# An antibody Fv against a SnoaL-like domain-containing protein

The target, a SnoaL-like domain-containing protein from Actinomycetes, had the sequence: MNAPTDRADLIELLSRYADIADLKEFTELPGLVFTDPLTLDFESVADIPPMTTPLDDYLEIIRASFAPFTATHHAITGHVIGIDGDRATIHAHVRAEHWLSEEFTGGGPNRWLVVGFYDNEAVRTADGWRLDRVKLTATYQENAHLSGAALAAGQAR

The starting binder was an antibody Fv: VH: EVQLQQSGTVLARPGASVKMSCEASGYTSTFDFAHWLKKRPGQGLEWIGTIFLRFGTASYNQRFKGKAKLTAVTSTSTAYMELSSLTNEDSAVYYCTRVNLLSASGLAFEYWGQGTTLTVSS VL: DIQMTQTTSSLSASLGDRVTISCRASQDVDDKLTWYQQKPDGTVKLLIYYAFVLHSGVPSRFSGSGSGTDYSLTISNLEQEDVANYFCQQSRNGLYTFGGGTKLEIK

All structures and outcomes described here were computed, and none was measured experimentally. Binder residues are marked HC (heavy chain) or LC (light chain) and numbered sequentially along each chain; unmarked residues belong to the target.

The site spanned two target segments, roughly Glu43 to Ser65 and Gln141 to Gln155. At the start, the HC covered the nonpolar Ile48, Pro49, Met51 and Ile61 and the acidic Asp57 and Glu60. The LC met Ser44, Asp47, Ala144 and His145. Each step was made on the best design so far, called the baseline, and compared with it.

## HC CDR3 and the LC loops

Step 1 introduced HC L101F at a leucine that rested against Ile48 and Ile61. Predicted affinity for the target, with the baseline as reference, decreased. The variant could not be placed reliably, but the aromatic ring may have been too bulky for the space by the two isoleucines.

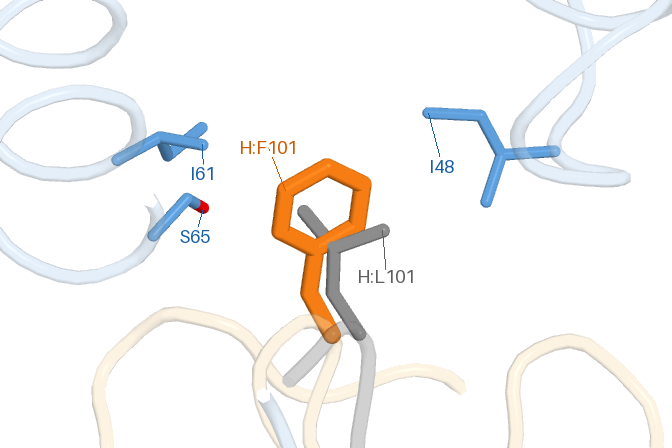
HC L101F near Ile48, Ile61 and Ser65, with the old side chain in gray, the new one in orange and target residues in blue. Each close-up shows one of several predicted models, with close polar atoms joined by dashes; the discussion ignores those that don't recur across predictions.

Step 2, HC L101N, replaced the same leucine with a polar residue of similar size. Seemingly, this variant's predicted affinity was far lower than the baseline's. No dependable pose emerged. An amide would find few hydrogen-bond partners among isoleucines, which suggests that polarity cost more here than bulk.

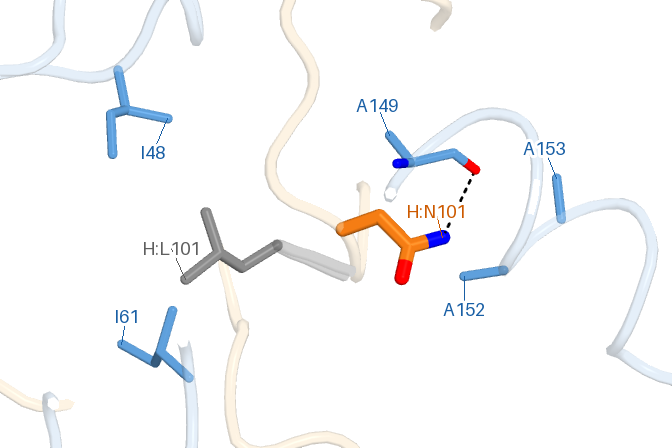
HC L101N with Ile48, Ile61, Ala149 and Ala152.

In step 3, HC L107Q + LC L95K, the HC leucine had contacted Asp47 and Ile48, while the LC leucine had no stable target partner. Predicted affinity was classed as improved, and both mutations entered the baseline. HC Gln107 kept the same partners, LC Lys95 made no lasting contact, and HC Phe33 lost Met51. Glutamine may better suit the charged Asp47, and lysine the acidic surroundings, but their contributions were not separated.

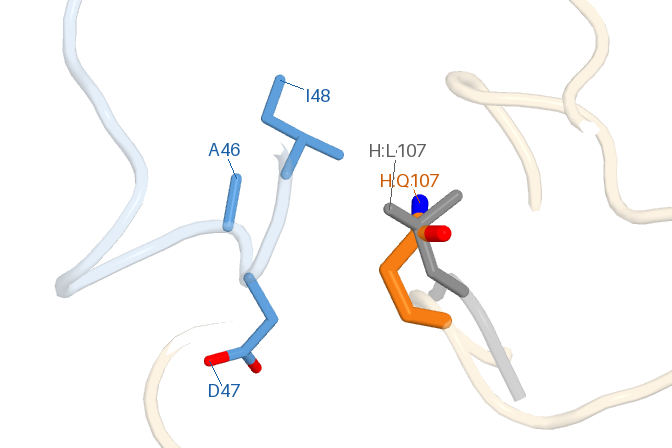
HC L107Q beside Ala46, Asp47 and Ile48.

Step 4 combined LC Y50S + LC G94K. The tyrosine had lain against Ala144 and His145 and hydrogen-bonded to Ser147, and the glycine had grazed Asp47. Following these mutations, modelled affinity fell sharply, and the binding arrangement was uncertain. Loss of the aromatic surface, crowding at the former glycine, or both could have been responsible.

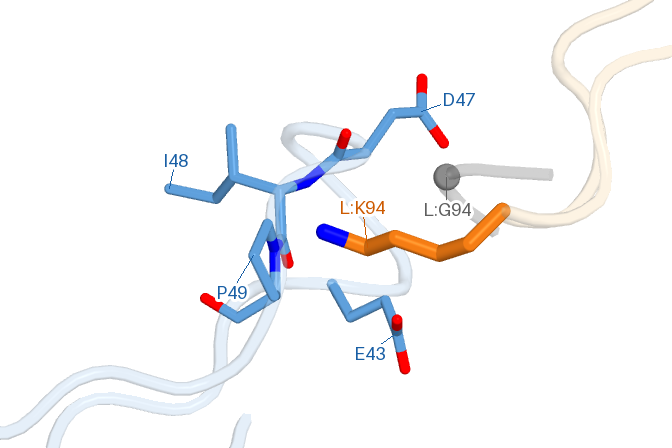
LC G94K laid onto the earlier design's pose, with Glu43, Asp47, Ile48 and Pro49.

Step 5, LC G94R, changed only that glycine beside Asp47. The variant's computed affinity appeared far lower than that of the baseline, and no trustworthy complex was obtained. Although arginine could in principle pair with nearby acids, the loop probably needed glycine's small size or backbone freedom.

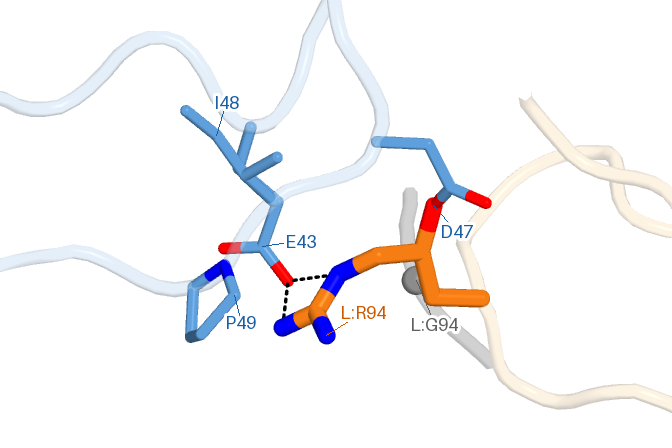
LC G94R with Glu43, Asp47, Ile48 and Pro49.

## HC CDR2 and the LC rim

Step 6, HC F55T, removed a ring that had leaned on Thr53, Pro54 and Asp57. Predicted affinity was greatly improved, and the variant became the baseline. HC Thr55 only brushed Thr52, but HC Phe31 and HC Arg54 gained packing against Asp57, and HC Phe33 recovered Met51. The smaller residue plausibly let its neighbours settle closer to the target.

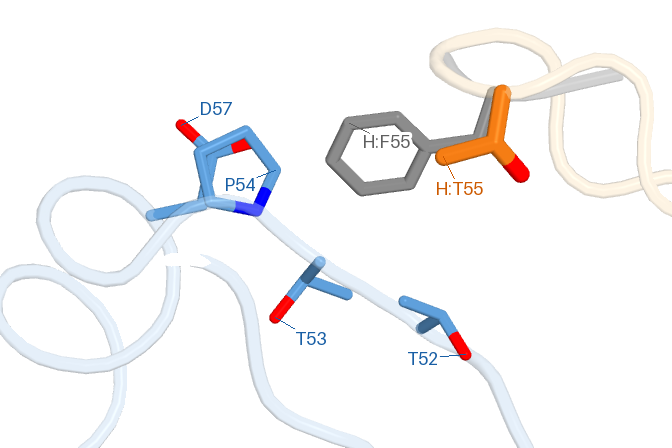
HC F55T near Thr52, Thr53, Pro54 and Asp57.

Step 7, LC G94E, placed an acid at the glycine bordering Asp47. Expected affinity decreased steeply relative to the baseline, with no reliable pose. Repulsion from Asp47 may have contributed, but arginine had also fared badly, so limited room or backbone strain was the likelier common cause.

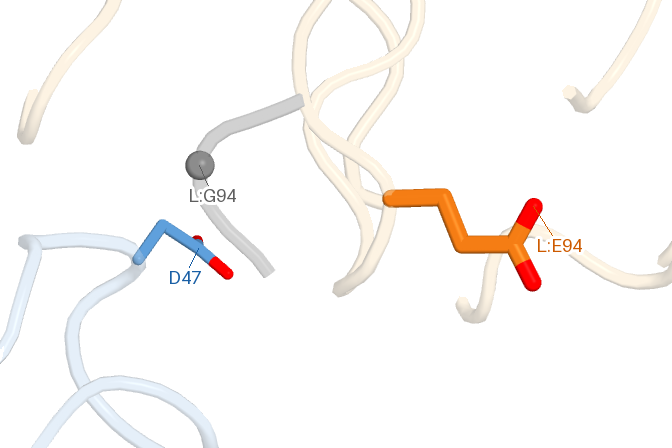
LC G94E laid onto the earlier design's pose, beside Asp47.

Step 8, HC T55M + LC N93Y, changed the threonine near Thr52 and an asparagine that made a backbone hydrogen bond with Asp47. The variant's modelled affinity was lower than the baseline's. HC Met55 lay against Thr52 and Pro54, while LC Tyr93 lacked the hydrogen bond and merely skimmed Glu43 and Asp47. Either the lost bond or renewed bulk at HC position 55 could account for the decline.

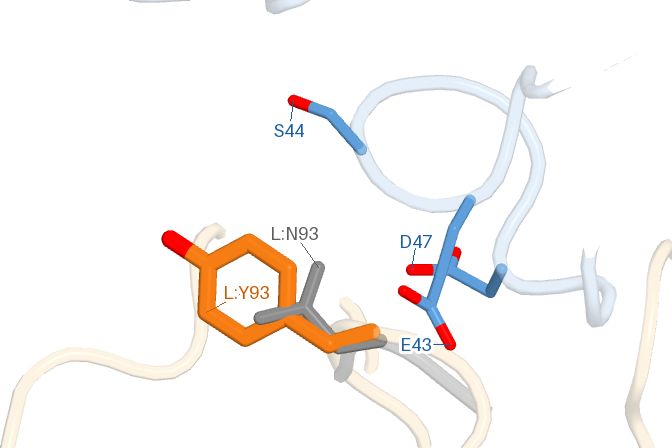
LC N93Y with Glu43, Ser44 and Asp47.

Step 9, LC D30N, neutralized an aspartate in marginal contact with Gln141. Predicted affinity was essentially unaltered, and the baseline was kept. LC Asn30 had no persistent partner, and a new salt bridge between LC Lys95 and Glu43 brought no evident net gain. The charge at LC position 30 seemed to matter little.

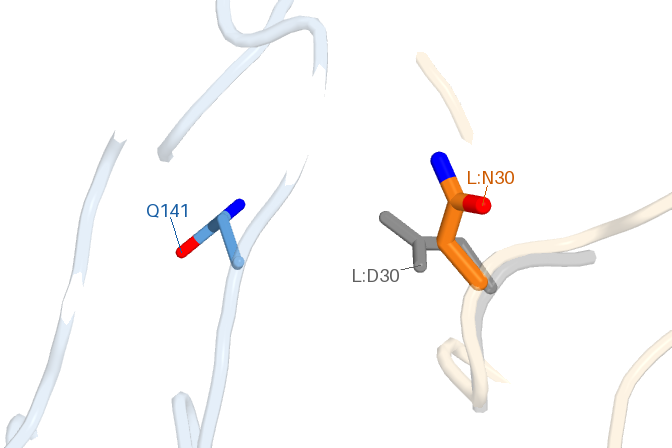
LC D30N near Gln141.

Step 10, LC N93K, changed the asparagine bonded to Asp47, this time alone. Computed affinity decreased with respect to the baseline. LC Lys93 preserved the backbone hydrogen bond, so the contacts did not explain the loss.

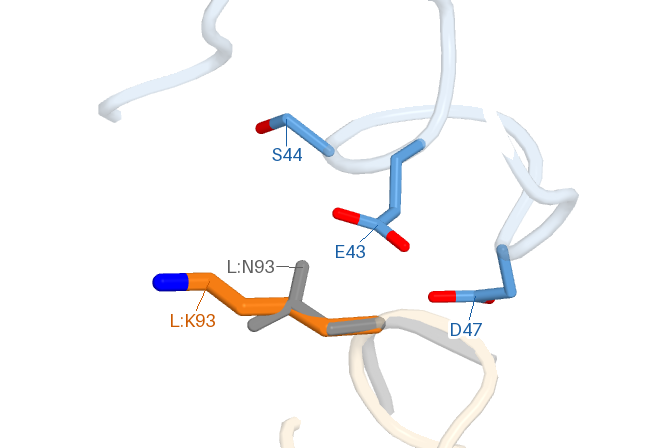
LC N93K with Glu43, Ser44 and Asp47.

## The HC face from Ile48 to Ala64

Step 11 was HC F33L + HC L102T. The phenylalanine had covered Ile48, Pro49 and Met51, and the leucine had met Ile61, Ala64 and Leu151. Seemingly, the variant's predicted affinity was much lower than the baseline's, and its placement was unresolved. Both mutations reduced nonpolar surface, a plausible cause that could not be assigned to either alone.

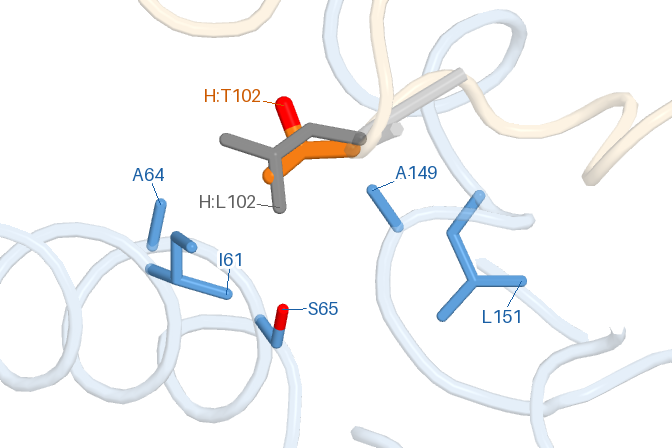
HC L102T with Ile61, Ala64, Ser65, Ala149 and Leu151.

Step 12, HC F31R, replaced a ring lying across Asp57, Glu60 and Ile61. Predicted affinity was classed as compromised. HC Arg31 formed salt bridges with both acids and still packed against Glu60, but no longer reached Ile61. Ion pairs carry a desolvation cost, and these apparently did not repay the lost nonpolar contact.

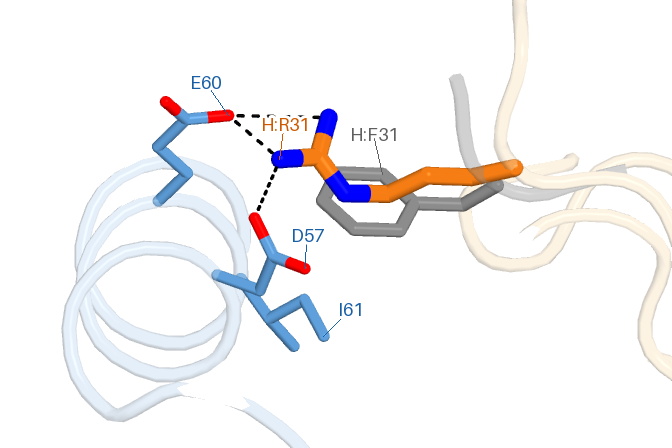
HC F31R with Asp57, Glu60 and Ile61.

Step 13, HC R54Y, exchanged an arginine that both packed against Asp57 and formed a salt bridge with it. Modelled affinity following the mutation dropped markedly. HC Tyr54 contacted Met51, Thr53 and Asp57, hydrogen-bonding to the latter two, and HC Thr57 reached Pro49. However, the salt bridge was gone, HC Phe33 lost Pro49 and Met51, and HC Gln107 lost Ile48. The local gains probably came at the expense of both charge pairing and the wider fit.

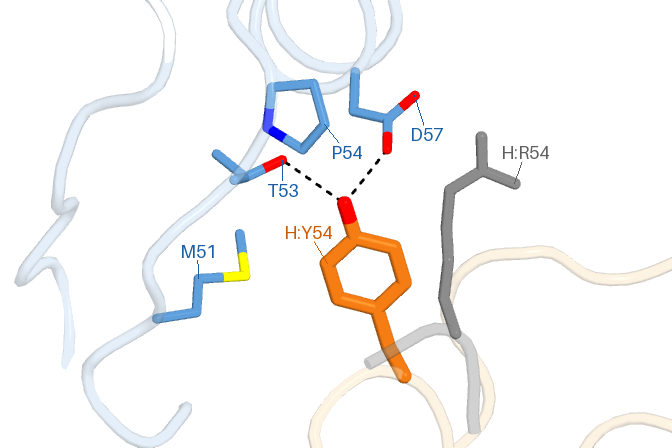
HC R54Y with Met51, Thr53, Pro54 and Asp57.

Step 14, HC F33M, put a flexible chain in place of the ring over Ile48, Pro49 and Met51. The variant's expected affinity was lower than that of the baseline. HC Met33 retained only Ile48, although HC Thr50 picked up Pro49. Spanning all three residues seemed to require the breadth of the ring as well as its hydrophobicity.

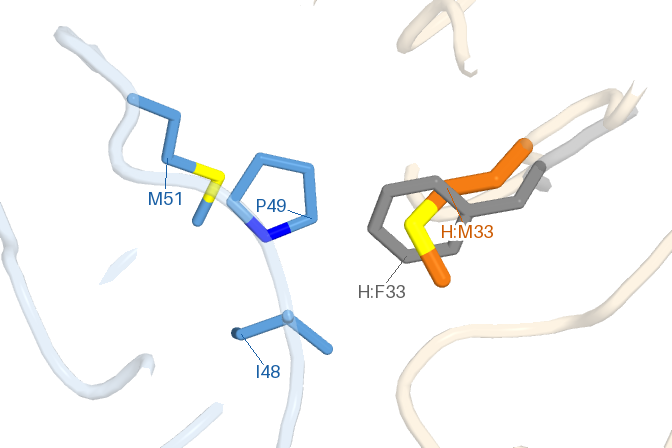
HC F33M against Ile48, Pro49 and Met51.

## The CDR2 and CDR3 loops of both chains

Step 15, LC R92Y, altered an arginine in glancing contact with Asp47. Computed affinity was compromised. LC Tyr92 touched Asp47 just as lightly, and HC Phe33 lost Met51. Removing a positive charge near an acidic surface, or a small shift of the whole Fv, may have been the cause.

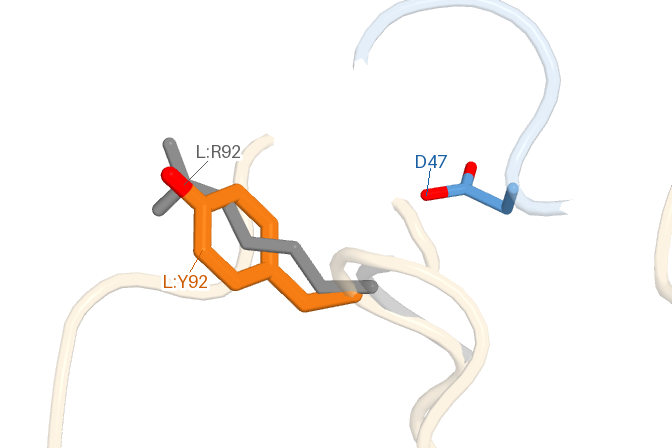
LC R92Y beside Asp47.

In step 16, HC S103W + LC Y50Q, the serine had scarcely reached Leu151, whereas the tyrosine had rested on Ala144 and His145. Predicted affinity decreased greatly against the baseline, and no credible pose resulted. The tryptophan may have crowded the target. As in step 4, a large loss accompanied removal of LC Tyr50, though neither step isolated that change.

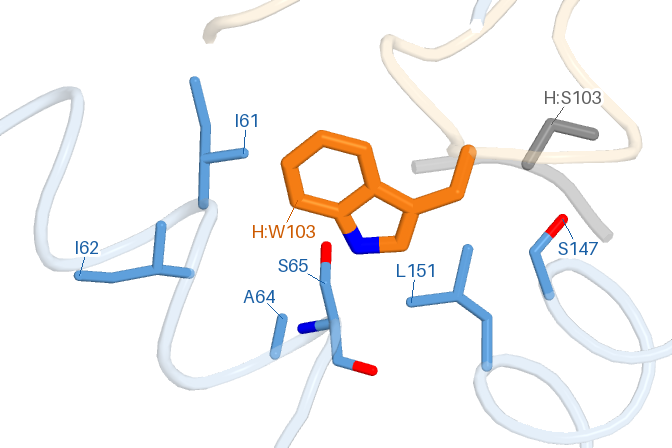
HC S103W laid onto the earlier design's pose, with Ile61, Ala64, Ser65, Ser147 and Leu151.

Step 17, HC A58T, changed an alanine with no sustained target contact. The variant's modelled affinity appeared higher than the baseline's, and the mutation was retained. HC Thr58 likewise had no regular partner, but the adjacent HC Thr57 now packed against Pro49 and Met51. The β-branched residue may have acted indirectly by adjusting the local backbone.

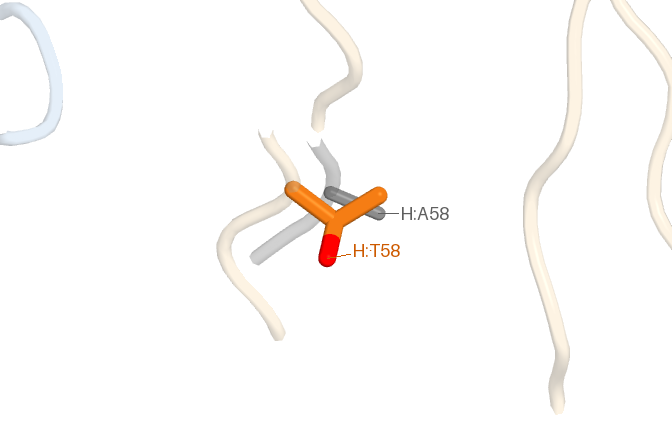
HC A58T, with no target residue near enough to be drawn.

## The interface as a whole

The best design carried HC F55T + HC A58T + HC L107Q + LC L95K. Its interface was modelled with confidence, and its predicted affinity was far higher than that of the starting Fv.

Its sequence was: VH: EVQLQQSGTVLARPGASVKMSCEASGYTSTFDFAHWLKKRPGQGLEWIGTIFLRTGTTSYNQRFKGKAKLTAVTSTSTAYMELSSLTNEDSAVYYCTRVNLLSASGQAFEYWGQGTTLTVSS VL: DIQMTQTTSSLSASLGDRVTISCRASQDVDDKLTWYQQKPDGTVKLLIYYAFVLHSGVPSRFSGSGSGTDYSLTISNLEQEDVANYFCQQSRNGKYTFGGGTKLEIK

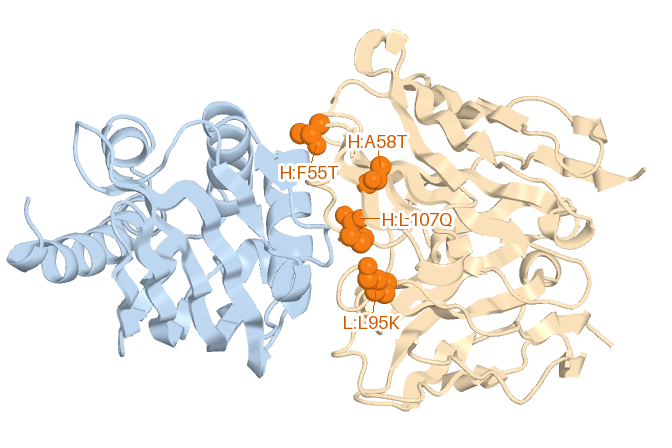
The whole final complex, with the target in pale blue, the binder in pale orange and side chains that differ from the start as orange spheres.

The predictions favored closely fitted nonpolar side chains over the target's hydrophobic surface: aromatic HC Phe33 across Ile48, Pro49 and Met51, and HC Phe31 and aliphatic HC Leu101 against Ile61. HC Phe52, HC Thr57 and HC Leu102 extended this surface, although their individual contributions were not tested. The target's acids were met by positive charges, HC Arg54 at Asp57 and the unvaried LC Lys32 at Asp47, with polar HC Gln107 and LC Asn93 also engaging Asp47. Over Ala144 and His145, an aromatic LC Tyr50 appeared preferable, on the evidence of paired mutations only.

At the margins, the predictions favored threonine at HC positions 55 and 58, where the benefit seemed to come through neighbouring residues, along with arginine at LC position 92 and glycine at LC position 94. They disfavored charged replacements for that glycine, a polar or larger residue at HC position 101, and trading the ring of HC Phe31 or the charge of HC Arg54 for new polar contacts.